Biochemist: The site on this PTS system protein from Mycoplasmatota combines an exposed strand, hydrophobic side chains and a scattering of lysines. How does a small protein cover the greasy part while accommodating the charges around it?

Structural biologist: We can explore that with a 93-residue minibinder. All the structures and binding effects here are computed predictions, not measurements.

Biochemist: The target sequence is: MTKKDKFNLVLLTIFTFGFCWLHWHLQNKKRKNIILGKKDLNISDAKSDELISLLGGVDNIISLSAKGSKLIVEVSDKNIVNVNQIKSKKIASGIMISTSKITLIMGEQAHSYAQKFNK

The starting binder is: GKYYFYFFDKDGNSLEIYFPYEEDGKIPINFHRSFVENVKDEKKRKKMEKLIDEIISKAKKLAKDKSLSEDEVEDKMDEIMDIFEELYLLVNN

Structure prediction before any mutation:
């Protein structure tokens, strides 16, 4: 191989890896947008209203935010939260109830619920 | 106050930890053995068992520690919930 052919092969290799990195970067960006709820169109007004009702209504919700796969809800009165229906409707895969906080593990939809609640 | 952890997989197997904060440290733990027995991948099953053991151990320790403030209890609850999230990701990936 000539010196020019070796140089062209190195450039082609760099270009190929650059394209693969760009493709992977675009796929990661797409996944980030889904997690942040920017591309998630799956939370209807009806689903959002259902969860708010099961949490004791909008007046019971002090704050509703998402972190990772978790929806974190501060409530005024945890005793009016319908935990049994949240379980039976399988709205979340994990539920934590503490003194004034309810944490729901639901994956990608956590950010969609938080975005819709906070507008 | 009363504290509650509940986690379930897509097949309805569950891990439930319920402890009244003000009772004598007894923790009712309801654990479906099928949660781990039906996992065919031994490496995944062992990792799930480790996470579950860690959750149960931390919950028992939290229930026994009467010296913590309410904010400190909430922080410890959040630590346990992070392990539940790790379990969720393991089960669903």
């Amino acid at each position: 191989m000539t010196k020019k052919d070796k140089f062209n092969l190195v450039l082609l290799t760099i270009f190929t890896f650059g394209f693969c990195w760009l493709h992977w970067h675009l796929q990661n960006k797409k996944r980030k947008n889904i997690i942040l709820g920017k591309k998630d169109l799956n939370i209807s007004d009806a689903k959002s209203d259902e969860l708010i009702s099961l949490l004791g209504g909008v007046d019971n919700i002090i704050s509703l935010s998402a972190k990772g796969s978790k929806l974190i809800v501060e409530v005024s009165d945890k005793n009016i939260v319908n935990v049994n229906q949240i379980k039976s409707k399988k709205i979340a895969s994990g539920i934590m109830i503490s003194t004034s906080k309810i944490t729901l593990i639901m994956g990608e939809q956590a950010h969609s619920y938080a975005q819709k609640f906070n507008k | 106050g009363k504290y509650y952890f509940y986690f379930f997989d897509k097949d309805g197997n569950s891990l439930e930890i319920y402890f009244p904060y003000e009772e004598d440290g007894k923790i009712p733990i309801n654990f479906h053995r099928s949660f781990v027995e039906n996992v065919k991948d031994e490496k995944k099953r062992k990792k799930m068992e480790k996470l579950i053991d860690e959750i149960i151990s931390k919950a028992k320790k939290l229930a026994k520690d009467k010296s913590l403030s309410e904010d400190e209890v909430e922080d410890k609850m959040d630590e346990i919930m992070d392990i539940f999230e790790e379990l969720y990701l393991l089960v669903n990936n």

How do they meet?

Structural biologist: The binder's first strand pairs with the target strand from Ser93 to Ile97, and its third helix lies alongside, reaching target Lys70 and Lys101. Each mutant is compared with the reference, meaning the best design so far.

Biochemist: Does a mutant with Phe8Glu and Pro20Gly gain or lose affinity relative to the start?

Structural biologist: It gains predicted affinity and becomes the reference. Binder Phe8, on the first strand, packed against target Lys90, Ala92 and Ser93. Glu8 keeps the backbone hydrogen bond to Ser93 and forms a salt bridge with Lys90. That pairing plausibly helps, but the loop change at 20, though it makes no steady contact, could contribute too.

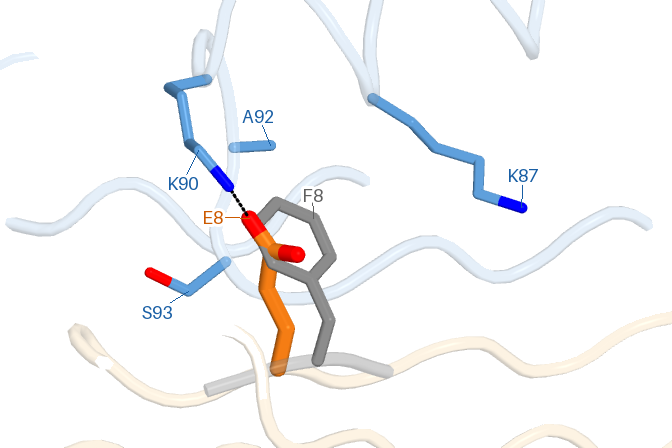
Phe8Glu near target Lys87, Lys90, Ala92 and Ser93, with the old side chain gray, the new one orange and target residues blue. The close-ups each come from a single predicted structure, whose polar contacts are dashed; the text counts only contacts that most of the models share.

Biochemist: Do Glu8Phe, Asp78Glu and Ile83Val together undermine what the reference does well?

Structural biologist: Yes, severely, in the prediction. Phe8 trades the bridge to target Lys90 for its old packing. On the third helix, binder Asp78 and Glu74 both paired with target Lys101; now both bridges are gone, and Glu78 only grazes target Met96. Position 83 makes no steady contact either way. The lost charge pairs are likely culprits, though none is isolated.

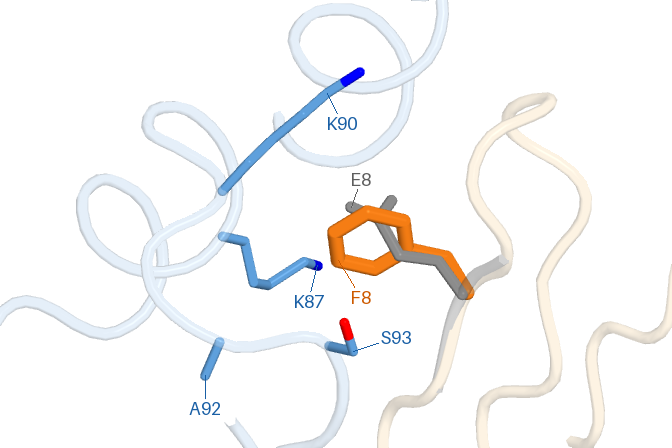
Glu8Phe near target Lys87, Lys90, Ala92 and Ser93, with the old binder laid onto the new pose.

Biochemist: Would Tyr3Ala with Phe7Asn strengthen the grip?

Structural biologist: No, the modelled grip weakens. Both sit on the first strand. Tyr3 rested on target Ser98, whereas Ala3 just brushes target Ile95 and Met96; Asn7 hydrogen-bonds to target Ser93 where Phe7 packed. The pose shifts, and binder Tyr4 switches its backbone partner from target Ile97 to Ile95. The rings may help hold the strands in register.

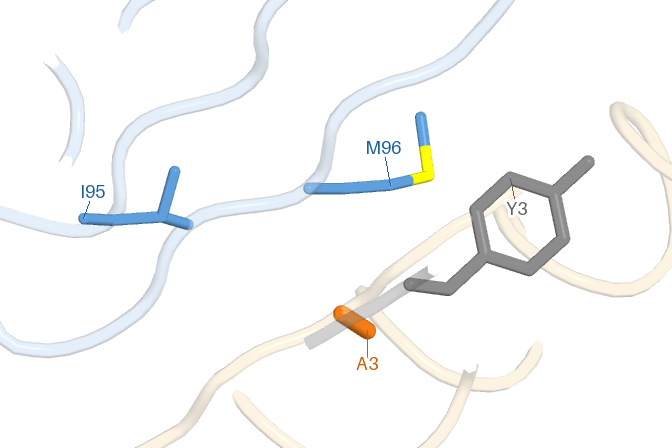
Tyr3Ala near target Ile95 and Met96, with the old binder laid onto the new pose.

Biochemist: Is affinity gained or lost with Phe5Leu?

Structural biologist: Predicted affinity drops. Either side chain packs from the first strand onto target Met96, so the contacts don't explain the loss.

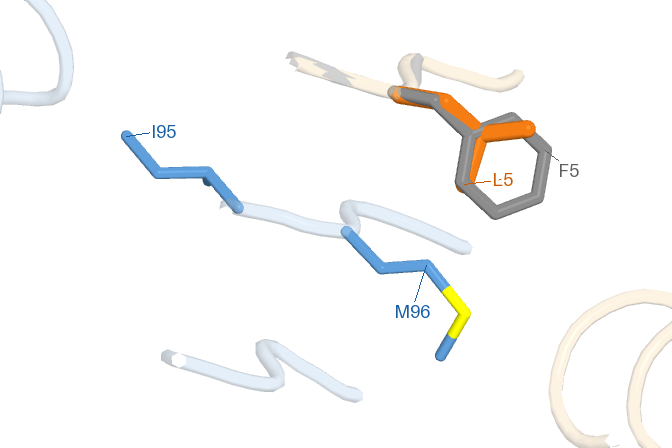
Phe5Leu near target Ile95 and Met96.

Biochemist: Does Glu8Ile undermine the reference?

Structural biologist: No, it is predicted to keep pace, and the reference stays. The bridge to target Lys90 disappears, but Ile8 keeps the backbone bond to target Ser93 and packs against that residue. So the bridge looks dispensable, which cautions against crediting it with the earlier gain.

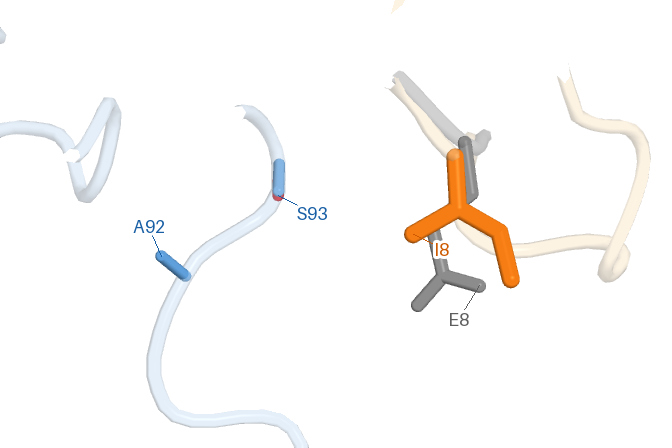
Glu8Ile near target Ala92 and Ser93, with the old binder laid onto the new pose.

Biochemist: Would Met77Gln and Met81Leu tighten the hold?

Structural biologist: No, the computed hold is far weaker. On the third helix, Met81 spread over target Gly94, Ile95, Met96, Thr103 and Ile105; Leu81 reaches only Met96 and Thr103. Gln77 keeps Met96 but loses target Ser98. The pose shifts, and binder Glu74 loses its hydrogen bond to Ser98. Long, flexible methionines probably fit this patch better than a branched leucine and a polar amide, though I can't divide the blame.

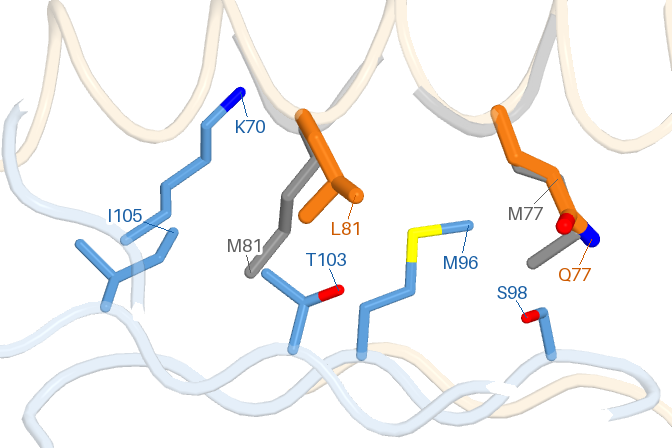
Met81Leu and Met77Gln near target Lys70, Met96, Ser98, Thr103 and Ile105, with the old binder laid onto the new pose.

Biochemist: What does Asp78Ile do to affinity?

Structural biologist: Predicted affinity falls sharply. Asp78 paired with target Lys101, and with isoleucine there the binder finds no reliable placement. This change stands alone, so the position matters. I infer that a branched hydrocarbon is a poor neighbor for the lysine's charge.

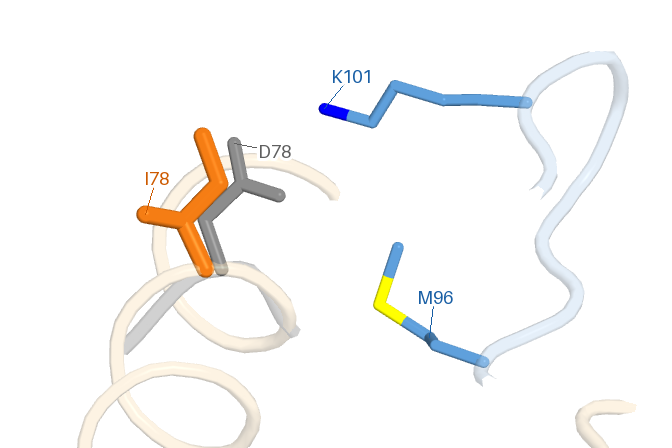
Asp78Ile near target Met96 and Lys101, with the mutant laid onto the earlier design's pose.

Biochemist: Does Tyr3Phe compromise the interface?

Structural biologist: No, predicted binding holds level, so Tyr3 stays. It packed on target Ser98, while Phe3 only skims target Ile97 and Ser98, and binder Glu70 loses its packing on target Thr99. The hydroxyl appears to add little.

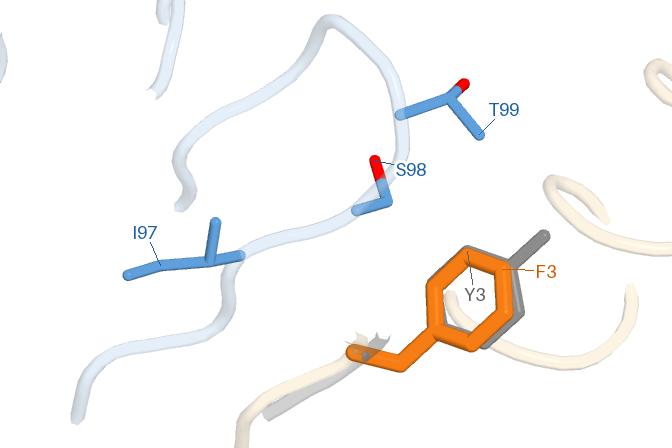
Tyr3Phe near target Ile97, Ser98 and Thr99.

Biochemist: Would Tyr4Arg, Phe7Tyr and Asp78Asn strengthen binding?

Structural biologist: No, they are expected to weaken it greatly. Arg4 keeps the backbone bond and packing with target Ile97 but loses the hydrogen bond to target Lys87. Tyr7 hardly touches target Ser93, where Phe7 packed, and neutral Asn78 cannot form the bridge to target Lys101. The pose shifts, and binder Met81 leaves target Ile95. Adding positive charge and removing negative charge probably suits these lysines badly, though no change is tested separately.

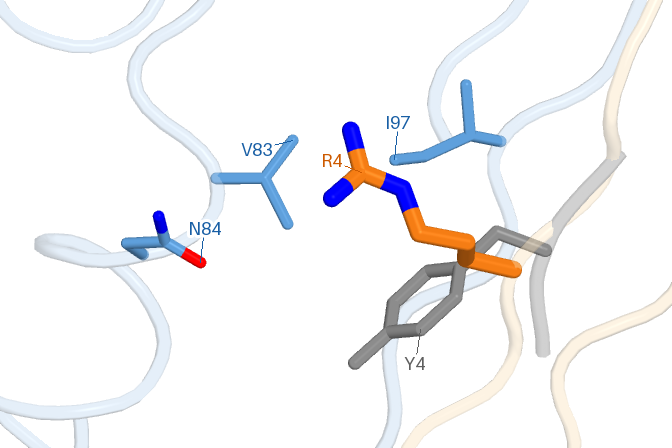
Tyr4Arg near target Val83, Asn84 and Ile97, with the old binder laid onto the new pose.

Biochemist: Does Val91Gln gain or lose affinity?

Structural biologist: It gains in the prediction and becomes the reference. Neither residue, near the end of the third helix, makes steady contact with the target, so the interface offers no explanation. Glutamine generally suits helices better than valine, which might help the binder's own fold.

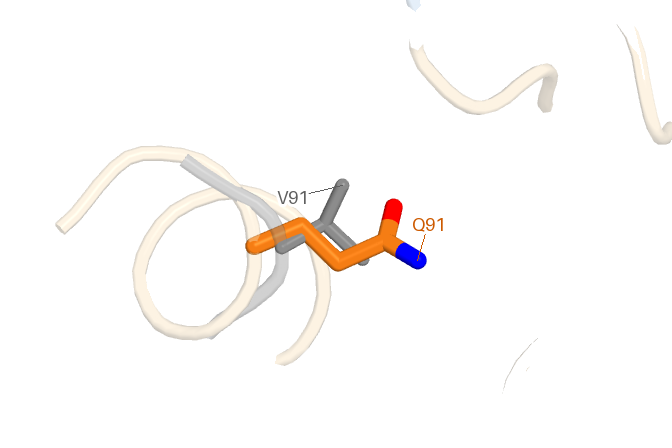
Val91Gln, with no target residue close enough to be drawn.

Biochemist: Does Phe5Leu undermine this new reference?

Structural biologist: No, here it is predicted to keep pace, though Phe5 stays. Leu5 again packs on target Met96. Binder Tyr4 gains packing on target Ile95, while binder Glu74 loses its bridge to target Lys101 and binder Met81 leaves target Gly94. Given the earlier loss, leucine seems tolerable in some backgrounds, with no sign of an advantage.

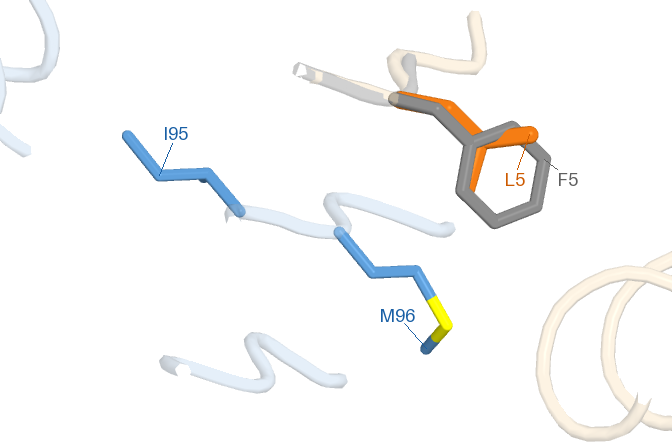
Phe5Leu beside target Ile95 and Met96.

Biochemist: Would Phe19Leu, Ile27Leu and Val73Ile strengthen the grip?

Structural biologist: Yes, the modelled grip strengthens, and all three pass into the reference. They lie on the second strand, a loop and the third helix, respectively, with no steady target contact before or after. Better internal packing is conceivable, but the contacts don't show why it gains or which change matters.

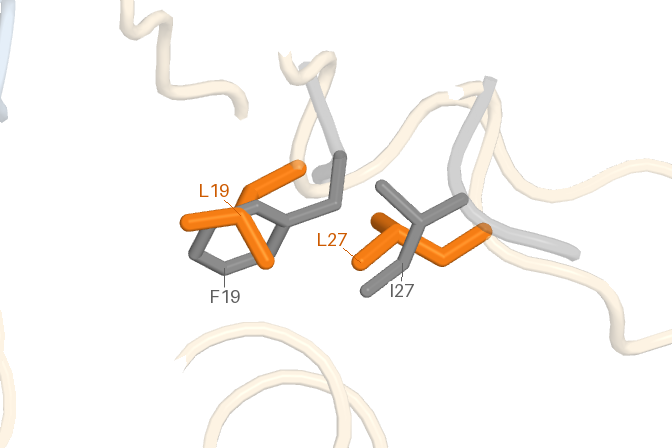
Phe19Leu and Ile27Leu, with no target residue close enough to be drawn.

Biochemist: Which way does affinity go with Asp78Ser and Tyr88Gly?

Structural biologist: Far down, by the prediction. Asp78's bridge to target Lys101 is lost. Further along the helix, Tyr88 covered target Ser69, Ser93, Ile105 and Gly107, and hydrogen-bonded to the Gly107 backbone. Neither replacement holds a steady contact, and the binder takes a different pose. Glycine may also loosen the helix.

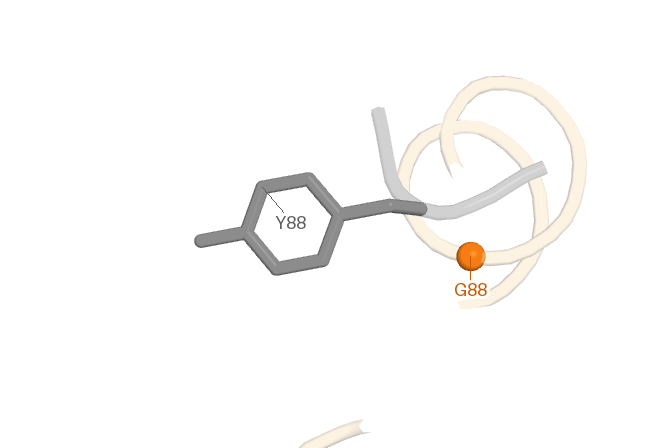
Tyr88Gly, with the old binder laid onto the new pose and no target residue close enough to be drawn.

Biochemist: Does Tyr4Thr undermine the reference?

Structural biologist: No, computed binding keeps pace, and the reference is unchanged. Thr4 retains the backbone bond and packing with target Ile97. Target Lys87 loses both Tyr4's hydrogen bond and its bridge to binder Glu16, while binder Phe7 gains packing on target Gly94. Threonine suits strands, and strand pairing may matter more here than reaching Lys87.

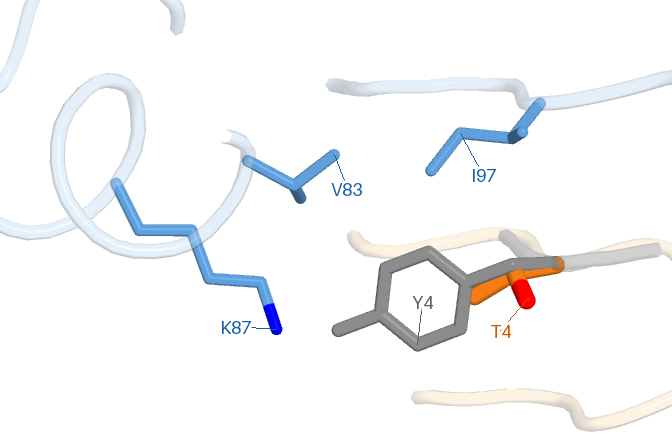
Tyr4Thr near target Val83, Lys87 and Ile97.

Biochemist: Would Glu8Asn improve the hold?

Structural biologist: No, predicted binding stays roughly where it was, so Glu8 remains. Asn8 gives up the bridge and packing with target Lys90, but packs on target Ser93 and keeps the backbone bond to it. As with isoleucine, that charge pair seems optional.

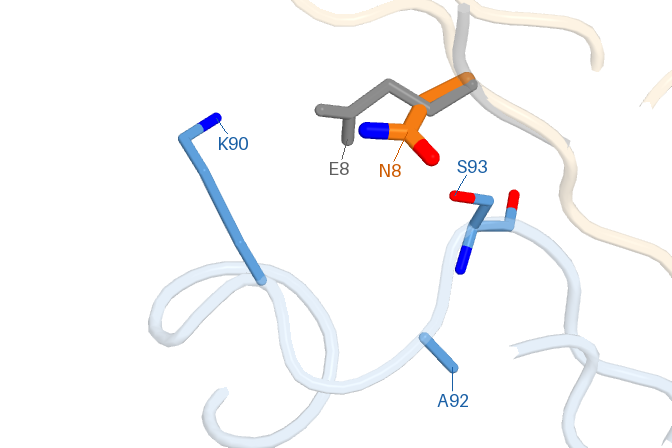
Glu8Asn near target Lys90, Ala92 and Ser93.

Biochemist: Do Tyr3Glu, Phe5Gln and Glu85Gln gain or lose affinity together?

Structural biologist: They lose a great deal of predicted affinity, and no trustworthy pose emerges. Tyr3 had packed on target Ser98 and Thr99, and Phe5 on target Met96. Glu85, on the third helix, bridged to target Lys70 and hydrogen-bonded to the backbone of target Ser69. Making the strand polar and neutralizing that acid could both hurt, but their effects aren't separable.

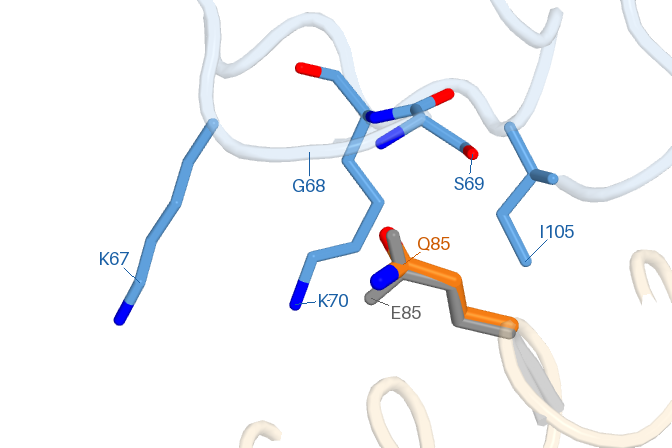
Glu85Gln near target Lys67, Gly68, Ser69, Lys70 and Ile105, with the mutant laid onto the earlier design's pose.

Biochemist: Does Tyr3Phe with Tyr88Arg undermine the reference?

Structural biologist: Yes, badly, in the model. Phe3 keeps target Ser98 but loses Thr99, and Arg88 holds none of Tyr88's contacts. Binder Phe7, Met77 and Met81 also lose some packing. Tyr3Phe alone was neutral in an earlier reference, so suspicion falls on arginine, whose charge may be unwelcome on this lysine-rich face.

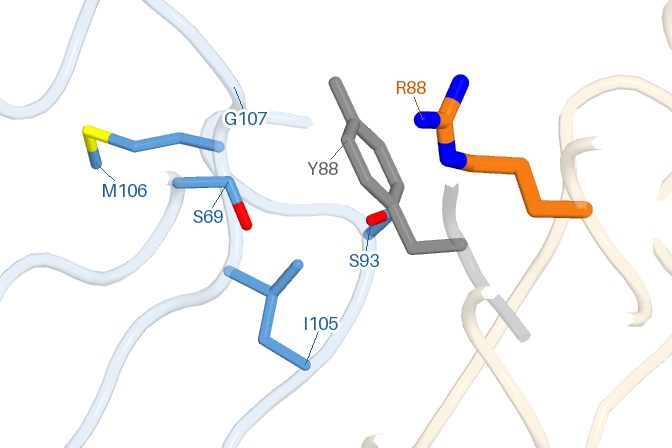
Tyr88Arg near target Ser69, Ser93, Ile105, Met106 and Gly107.

Biochemist: Would Tyr88Asp strengthen binding?

Structural biologist: No, it is expected to stay about level, and Tyr88 is kept. Asp88 gives up the ring's broad coverage but hydrogen-bonds to target Ser93 and still packs on target Ile105. The pose shifts, and binder Glu85 gains a hydrogen bond to target Ser69. Those polar contacts may compensate, so a ring doesn't seem essential.

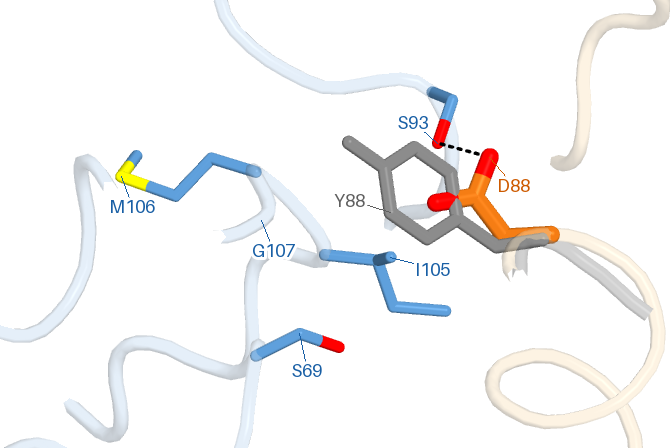
Tyr88Asp near target Ser69, Ser93, Ile105, Met106 and Gly107.

Biochemist: What happens to affinity with Phe5Leu, Glu8Phe and Asp78Glu?

Structural biologist: Predicted affinity drops steeply. Leu5 still packs on target Met96, and Phe8 leaves target Lys90 for Ala92 and Ser93. Glu78 keeps the bridge to target Lys101 and adds a bridge to target Lys70 and a hydrogen bond to target Thr103, so the contacts don't readily explain the loss. Glu8Phe and Asp78Glu also came together in an earlier large loss, but neither is isolated.

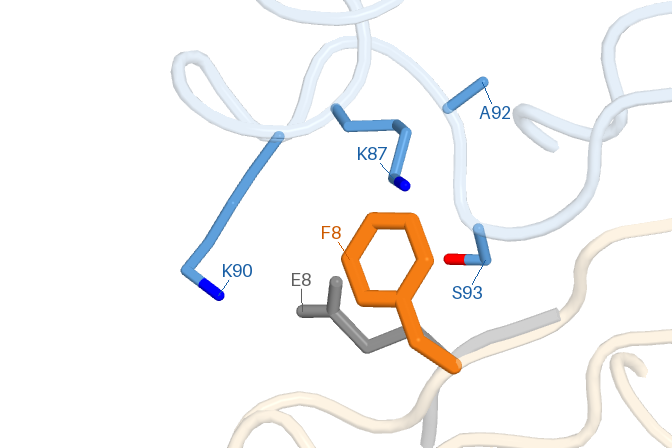
Glu8Phe beside target Lys87, Lys90, Ala92 and Ser93.

Biochemist: Which design comes out best overall?

Structural biologist: The one carrying Phe8Glu, Phe19Leu, Pro20Gly, Ile27Leu, Val73Ile and Val91Gln. It is predicted to bind far better than the start, with a confidently modelled interface, although only Glu8 among those changes makes steady target contact.

Its sequence is: GKYYFYFEDKDGNSLEIYLGYEEDGKLPINFHRSFVENVKDEKKRKKMEKLIDEIISKAKKLAKDKSLSEDEIEDKMDEIMDIFEELYLLQNN

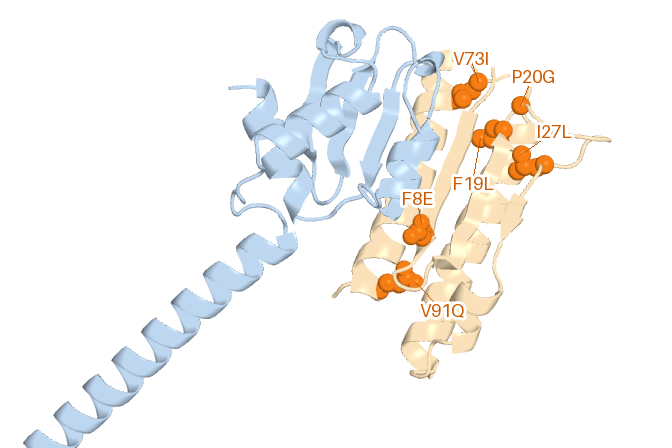
The whole final complex, with the target pale blue, the binder pale orange and side chains that differ from the start as orange spheres.

Biochemist: So what does this target want from a binder?

Structural biologist: The predictions favor a strand paired through binder positions 4, 6 and 8 with target Ile97, Ile95 and Ser93. They favor keeping rings at binder positions 3, 5 and 7, and methionines at 77 and 81 over the patch around target Met96. Acids on the helix meet the lysines: binder Glu74 and Asp78 face target Lys101, and binder Asp82 and Glu85 face target Lys70. Asp78 has the strongest case, since every mutant replacing it fares far worse, though only isoleucine is tested alone.

There is latitude elsewhere in the binder: position 4 takes tyrosine or threonine, 8 takes glutamate, isoleucine or asparagine, and 88 takes tyrosine or aspartate. The predictions argue against stripping several strand rings at once, replacing both methionines or adding arginine to this face, although that evidence comes from combined changes. They also favor attention to residues away from the interface, where changes can raise predicted affinity without touching the target.